# Fitting two helices to the loops of D-ribose pyranase

A surface made mostly of loops poses an awkward chemical problem. Exposed backbone groups and charged side chains lie beside small greasy patches, and a binder has to cover the grease while compensating polar atoms for the water they lose. Here that surface belongs to D-ribose pyranase from Shouchella clausii, and an 85-residue minibinder meets it with two helices.

Target sequence: MKKLGILNRDIARVLASLGHTDQIVIADCGLPIPSNVECIDLSIRLGVPNFVDVLTEVLADMEVELMMAATEVRTESPSIHQELENRQISIRYLPHDELKAETSKAKAIIRTGECAPYANVILRAGVIF

Starting binder: SMAELMSLKAYRQYFRDNFKDAQRLVADYSRERRKAVAKAAGGSKAGKRDARKIKRGIRKQRAVMRSIRKLLRMLKGQIEAVEAA

The two are predicted to dock like this:
């Protein structure tokens, strides 16, 4: 049976609009949102939806050449860190304050209900051949 | 344990820092919204669009702040319980 893909219209629109090297963010429930970046707020309540579920669905529909995450996630949220590493996509780590500054370049921030600290990733679009 | 308490306090600090950033963003954008509203009152269509866009952004930022406040309240209880043990 063919996979139906992402039903959320705002996510589908953003993913369809990505060019090579464009960036999106998947964020925990407490990441500040820069003023000129679209926020697709998926949060229902604390913890729902969680970061990993949203990451899994987005990666199923998006070609990603690079992930960027906070260096602090490695010690403060090791299960989130392991989930990022398990995707076998290149990861660049940078201090959380630098990660926050980098989010201002994103096309959109997909906000989850995730409560774990530092559960944020910037996804840079790769090419599809 | 002391390790558990230190971990909870680091968790609390992450959200406190993000809350301060979110507060500053709301304050900055509230000032920018007032400017856009003033232009809109003078008939500017760009001012009207800017005012609406900034208002939507402030609402999303305030949703972030509400989530942080809920988390900080939960963490306060957890820290107090560990300190009492």
């Amino acid at each position: 049976m063919k996979k139906l893909g992402i039903l959320n219209r705002d996510i589908a629109r953003v993913l369809a609009s990505l060019g090579h090297t464009d960036q999106i963010v998947i964020a925990d429930c407490g990441l500040p949102i820069p003023s000129n970046v679209e926020c697709i707020d998926l949060s229902i309540r604390l913890g729902v939806p969680n970061f990993v579920d949203v990451l899994t669905e987005v990666l199923a529909d998006m070609e990603v050449e690079l992930m960027m995450a906070a260096t602090e996630v490695r010690t403060e949220s090791p299960s989130i860190h392991q989930e990022l590493e398990n995707r076998q996509i290149s990861i660049r780590y940078l201090p959380h304050d630098e990660l926050k500054a980098e989010t201002s370049k994103a096309k959109a921030i997909i906000r989850t209900g995730e409560c774990a600290p530092y559960a944020n990733v910037i996804l840079r679009a790769g090419v599809i051949f | 344990s002391m390790a558990e308490l230190m971990s909870l306090k680091a968790y609390r600090q992450y959200f406190r820092d993000n809350f301060k950033d979110a507060q500053r963003l709301v304050a900055d954008y509230s000032r920018e919204r007032r400017k856009a509203v003033a232009k809109a009152a003078g008939g500017s269509k760009a001012g009207k669009r800017d005012a609406r866009k900034i208002k939507r952004g402030i609402r999303k930022q305030r949703a972030v702040m509400r989530s942080i406040r809920k988390l900080l309240r939960m963490l306060k209880g957890q820290i107090e319980a560990v300190e009492a043990a």

All structures and binding effects here are computed estimates that experiments would have to confirm. Swaps are always in the binder, and each mutant is built on, and compared with, the best design so far.

## The rim and the target's Pro117 loop

K53I+I54L alters helix 2, where Lys53 grazes target Asn36 and Ile54 has no lasting partner. The modeled complex suggests that the pair loosens binding. Both new side chains only brush target Ser35, and such faint contacts do not explain the loss.

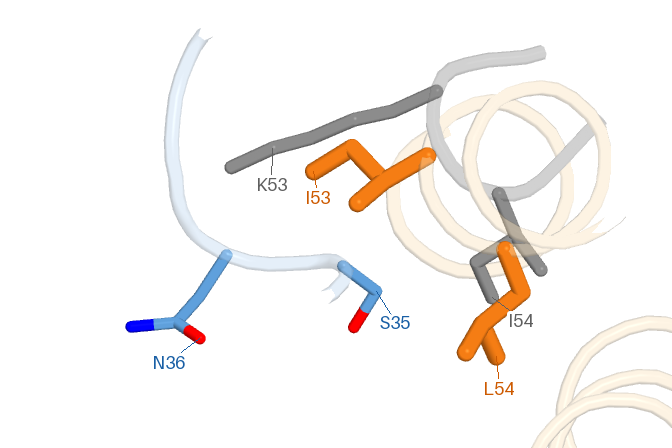
K53I+I54L near target Ser35 and Asn36, with old side chains gray, new ones orange and target residues blue. Here and below, any dashes link polar atoms that lie close in one sampled model; the text counts only contacts that most of the models share.

Y11A removes a helix 1 tyrosine that rests on target Pro117 and hydrogen-bonds to the Cys115 backbone. Carrying it, the predicted complex appears as stable as the best design so far. Alanine keeps only the proline contact, but binder Phe15 settles against both target residues, perhaps compensating.

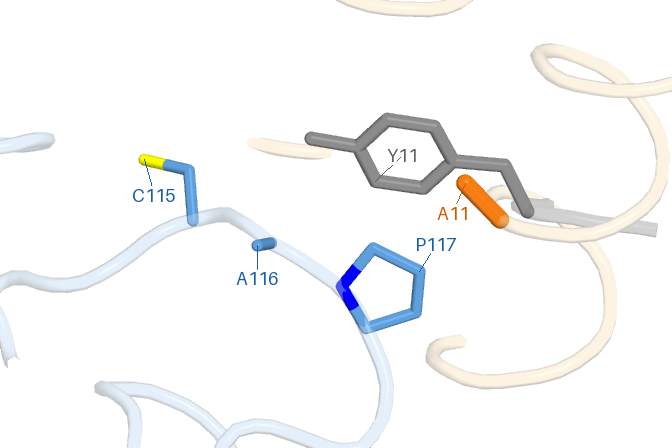
Y11A beside target Cys115, Ala116 and Pro117.

Y11E puts an acid in place of that same ring. The computed verdict is unchanged binding. Glutamate still meets target Pro117 without bonding to Cys115, so the tyrosine's hydrogen bond looks dispensable.

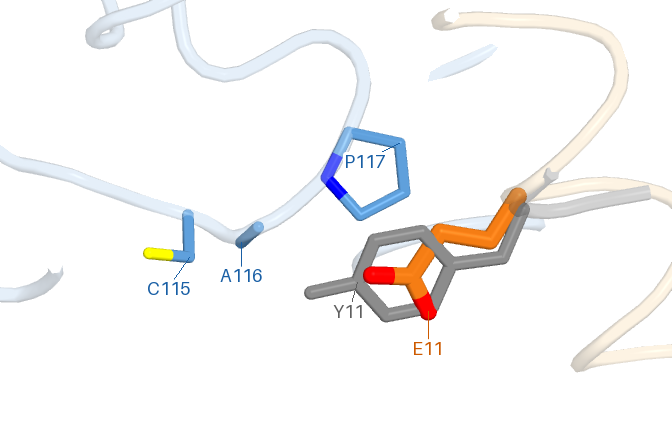
Y11E beside target Cys115, Ala116 and Pro117.

K53I+K60N replaces two helix 2 lysines: Lys53, near target Asn36, and Lys60, which lies against target Cys39 and bonds to its backbone. This mutant is expected to bind as before. Ile53 skims target Ser35, while Asn60 keeps the Cys39 contact without the bond, which apparently matters little.

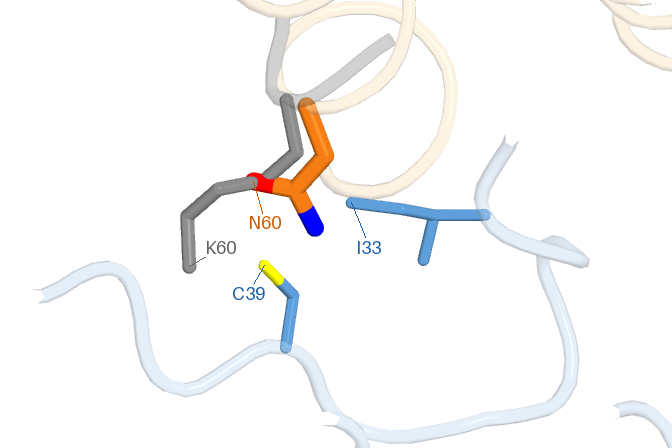
K60N with target Ile33 and Cys39.

## Around the target's Gly30, Lys100 and Leu46

N18E changes a helix 1 asparagine that touches target Pro32 and hydrogen-bonds to His96, Lys100 and the Gly30 backbone. In sum, the prediction is a setback. Glutamate keeps the His96 bond and forms a salt bridge with Lys100, but loses Gly30 and Pro32. An amide can donate a hydrogen bond where a carboxylate cannot, which may be the difference.

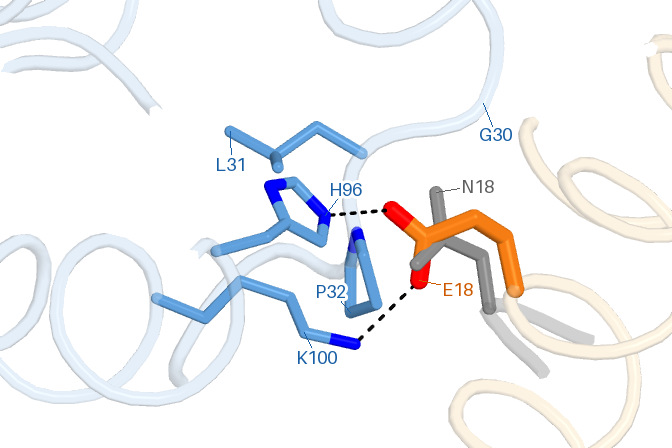
N18E among target Gly30, Pro32, His96 and Lys100.

K70L+L71V sits further along helix 2, where Lys70 just reaches target Leu46 and Leu71 contacts Leu46 and Cys115. Modeling suggests no change in binding. Both new residues lean on Leu46, and the closer contact from Leu70 may offset valine's loss of Cys115.

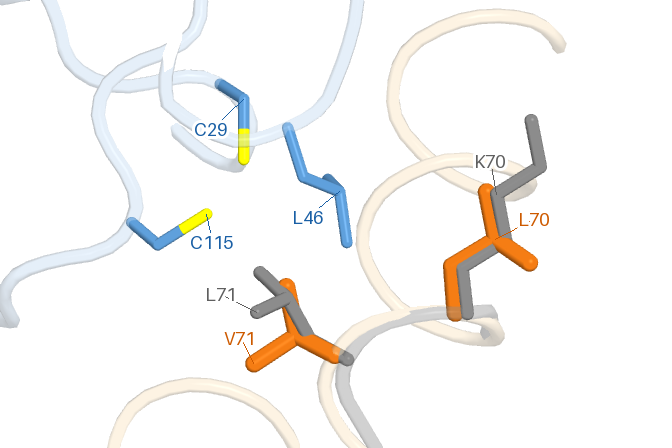
K70L+L71V near target Cys29, Leu46 and Cys115.

Y14R+N18Q+L25F+K60W spans both helices. Binder Tyr14 lies against target His96 and Pro117 and hydrogen-bonds to Asp28, Asn120 and the Tyr118 backbone, while the other three old residues meet target Gly30, Pro32 and Cys39, respectively. With these swaps, the predicted complex appears far less stable. No reliable pose emerges, so new contacts cannot be read. Losing the tyrosine's network is a plausible cause, though not an isolated one.

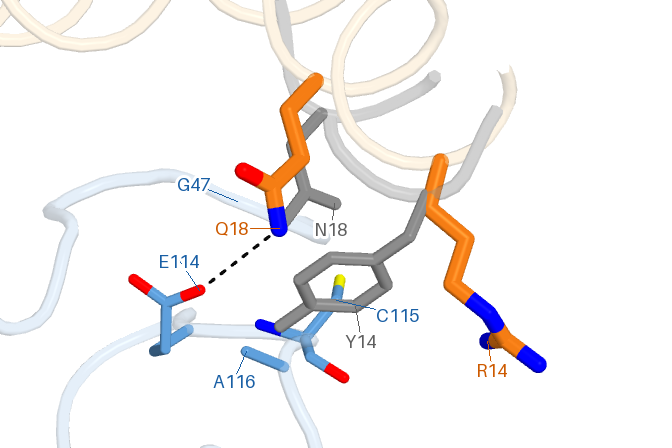
Y14R+N18Q, with the old binder laid onto the new pose, near target Gly47, Glu114, Cys115 and Ala116.

A10R+N18R puts arginines on helix 1 in place of Ala10, which scarcely reaches target Glu76, and Asn18, with its bonds to target Gly30, His96 and Lys100. The modeled verdict is reduced binding. Arg10 gains a salt bridge to Glu76, but Arg18 gives up those bonds and brings positive charge near Lys100, probably the greater effect.

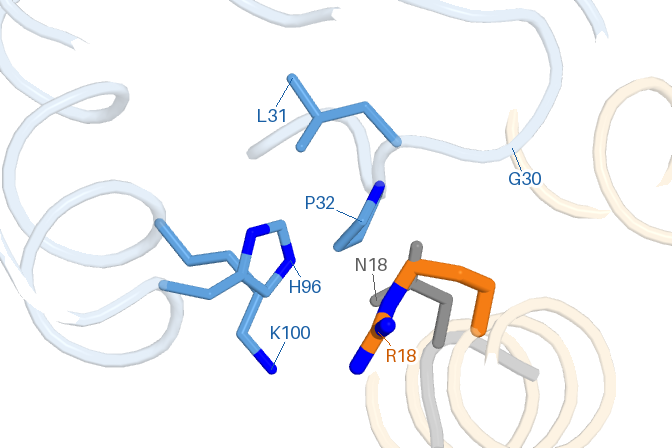
N18R among target Gly30, Pro32, His96 and Lys100.

K70L alone replaces the lysine that grazes target Leu46. The binder is predicted to engage the target as readily as before. Leucine makes fuller contact with Leu46, seemingly too small a gain to matter here.

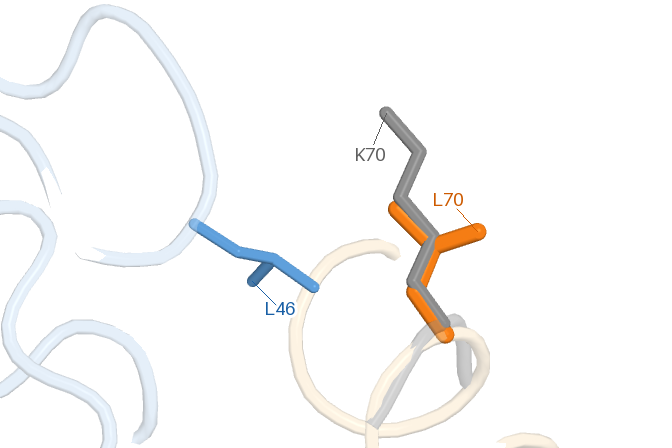
K70L beside target Leu46.

## The target's Arg111 and nearby loops

D21E+S67V changes Asp21 on helix 1, which touches target Pro32 and forms a salt bridge with Lys100, and Ser67 on helix 2, which touches target Cys29 and hydrogen-bonds to Arg111. The computed result is a large setback. Glu21 still meets Pro32 and Lys100 but loses the bridge, and Val67 keeps Cys29 but has no hydroxyl for Arg111. Either polar loss could be responsible.

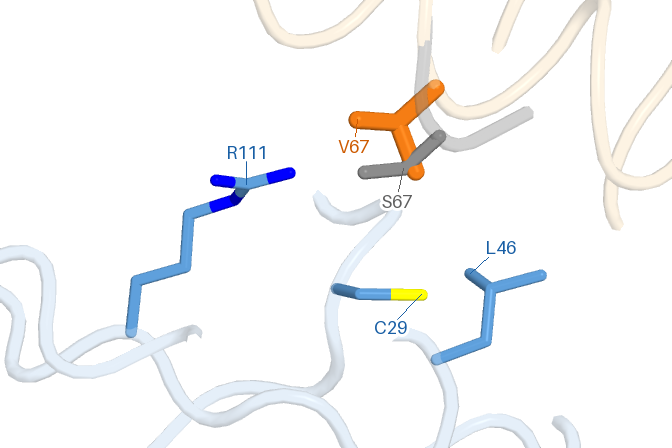
S67V with target Cys29, Leu46 and Arg111.

L25F enlarges a helix 1 leucine resting on target Pro32. The modeled complex suggests that binding stays the same. The ring spreads across target Pro32, Ile33 and Pro34, so extra coverage of this loop seems to earn little.

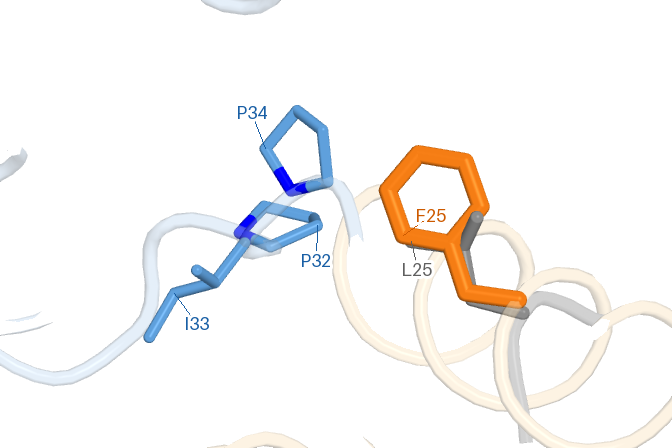
L25F with target Pro32, Ile33 and Pro34.

Y11E+V64Q replaces the tyrosine at target Cys115 and Pro117, along with a helix 2 valine nestled among target Gly30, Ile33 and Arg111. Carrying both, the modeled complex appears far less stable. Glu11 keeps Pro117, and Gln64 bonds to the target backbone at Cys29 and Leu31, but binder Asn18 loses its hold on target Pro32, His96 and Lys100. Since Y11E alone is neutral, the longer, polar glutamine is the likely culprit.

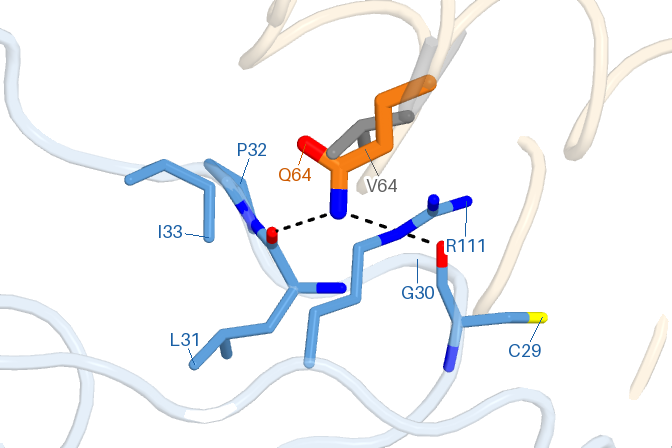
V64Q among target Cys29, Gly30, Leu31, Ile33 and Arg111.

Y11V returns to the tyrosine at target Cys115 and Pro117. The predicted verdict is weaker binding. Valine keeps only Pro117, and binder Lys60 parts from target Cys39. Alanine and glutamate shed the Cys115 bond harmlessly, so the trouble may be valine's branching near the backbone, which suits helices poorly.

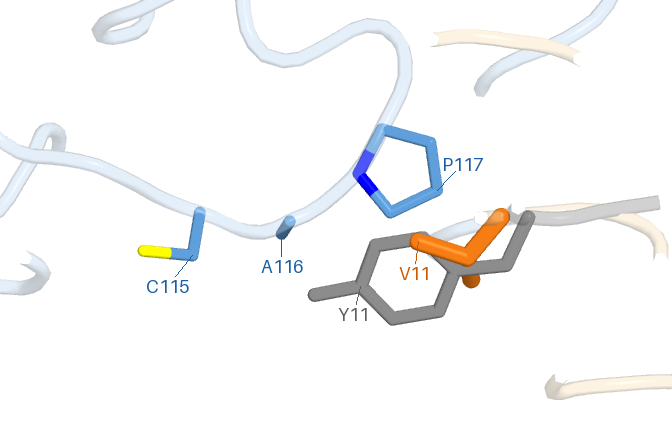
Y11V beside target Cys115, Ala116 and Pro117.

L25M+K60I+I68L+L71W changes residues that touch, in order, target Pro32, Cys39, Gly30, and Leu46 with Cys115. This mutant is expected to bind less readily. Met25 and Ile60 add target Ile33, Leu68 stays on Gly30, and Trp71 bonds to the Cys115 backbone. However, binder Tyr11, Tyr14 and Phe15 each give up a contact, hinting that the new shapes disturb helix 1.

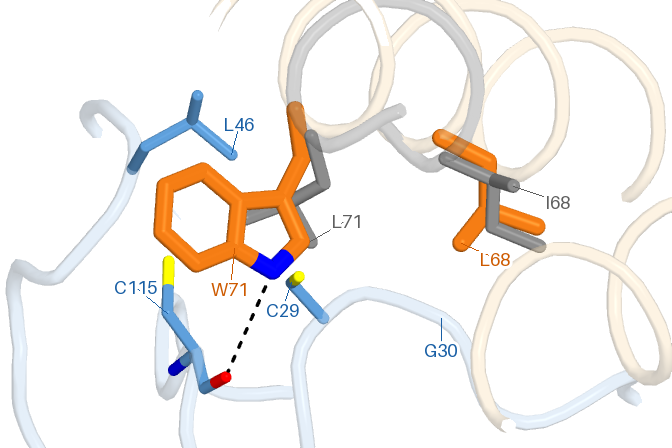
I68L+L71W near target Cys29, Gly30, Leu46 and Cys115.

## From the target's Glu76 to its Ile33 loop

A10R+Y11A+Q61N+L71V is, like all the mutants above, built on the starting binder. Gln61 on helix 2 touches target Pro32 and bonds to the Ile33 backbone. Ala10 grazes target Glu76, while Tyr11 and Leu71 both reach target Cys115. In sum, the prediction is an improvement, and all four swaps carry forward.

Arg10 forms a salt bridge with Glu76, and Asn61 keeps the backbone bond while resting against Ile33. Ala11 and Val71 retain target Pro117 and Leu46, respectively. Binder Phe15 gains target Cys115 and Pro117, and binder Ala22 reaches Pro32. A new charge pair and smaller side chains may let the helices sit more snugly, but no single swap can claim the credit.

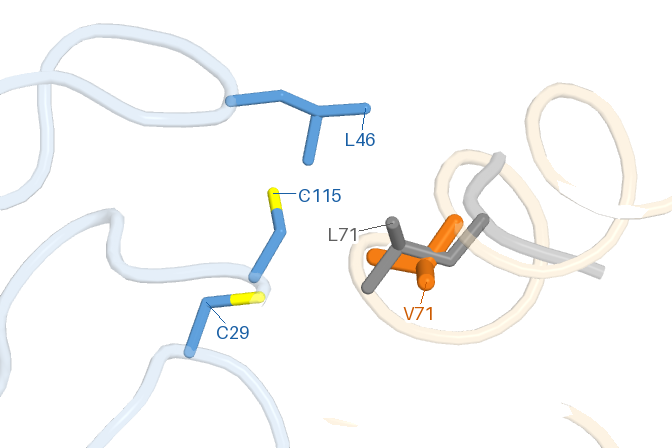
L71V near target Cys29, Leu46 and Cys115.

K60N+K70L replaces Lys60, now touching target Ile33 and Cys39 and bonded to the Val37 backbone, and Lys70, now against target Leu46. Modeling suggests slightly tighter binding, so both swaps stay. The new residues keep those contacts except the Val37 bond, and the backbone of binder Ala63 regains a hydrogen bond to target Arg111. Both swaps appear in earlier neutral mutants, so the small gain may depend on context.

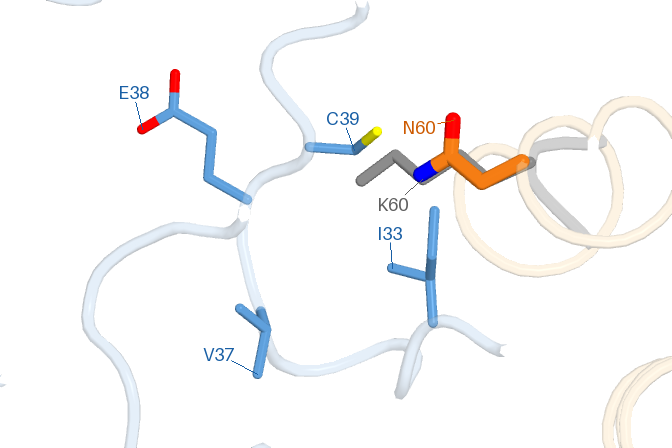
K60N with target Ile33, Val37, Glu38 and Cys39.

I54L reshapes a helix 2 side chain with no persistent target contact. Carrying it, the computed complex appears slightly more stable, making this the best design so far. Leu54 only brushes target Ser35, while binder Lys53 settles onto target Asn36. The benefit may be indirect, which would fit its absence when K53I accompanies it.

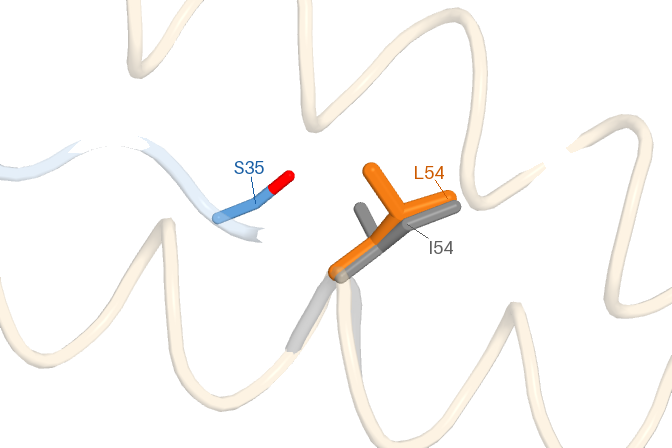
I54L near target Ser35.

Y14D+K53Y+G57L+V64W removes Tyr14's network around target Asp28, Lys53 from target Ser35 and Asn36, Gly57 from beside Ser35, and Val64 from target Gly30, Leu31 and Ile33. The predicted verdict is greatly reduced binding, and the mutant is dropped. Its placement is too uncertain to assign contacts. An acid facing Asp28 or a tryptophan crowded into valine's space could each be to blame.

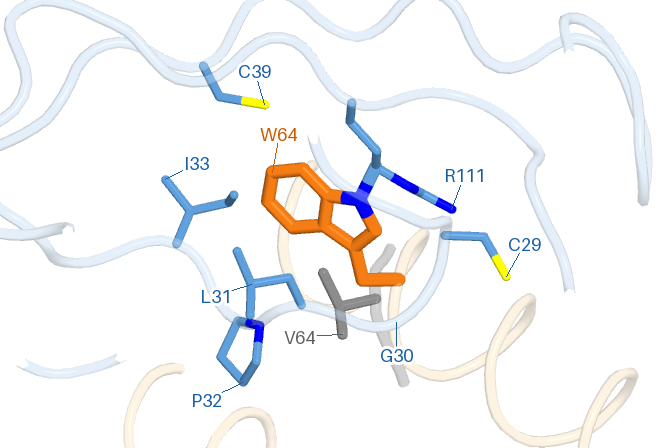
V64W among target Gly30, Leu31, Ile33, Cys39 and Arg111.

## The whole interface

The best design overall carries A10R+Y11A+I54L+K60N+Q61N+K70L+L71V. It has a confidently modeled interface and is predicted to bind far better than the start.

Its sequence: SMAELMSLKRARQYFRDNFKDAQRLVADYSRERRKAVAKAAGGSKAGKRDARKLKRGIRNNRAVMRSIRLVLRMLKGQIEAVEAA

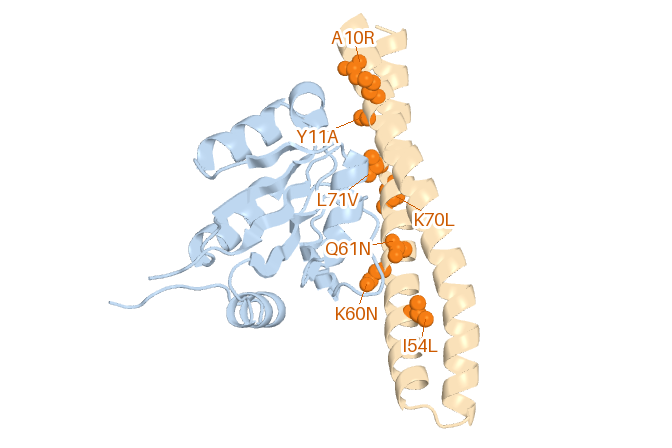
The final complex, with the target pale blue, the binder pale orange and side chains that differ from the start as orange spheres.

On helix 1, the predictions favor a tyrosine at 14 for the target's Asp28, Tyr118 and Asn120, and a short, neutral amide at 18 for its Gly30 and Lys100. The favored design also has Asp21 and Arg10 opposite target Lys100 and Glu76, respectively, and a small residue at 11, with binder Phe15 covering target Cys115 and Pro117.

On helix 2, they favor a compact hydrophobic residue at 64 over target Gly30, a small hydroxyl at 67 for target Arg111, an amide at 61 for the target's Ile33 backbone, and modest aliphatic residues at 70 and 71 against target Leu46. Lys53, Leu54 and Asn60 seem to offer minor refinements. Many of these preferences rest on combined swaps and remain inferences.

The predictions argue against charge at 18, valine at 11, long or bulky residues at 64, and combinations that strip the polar contacts of 14, 21 or 67. Added contacts seem a poor trade when they disturb those already holding the loops.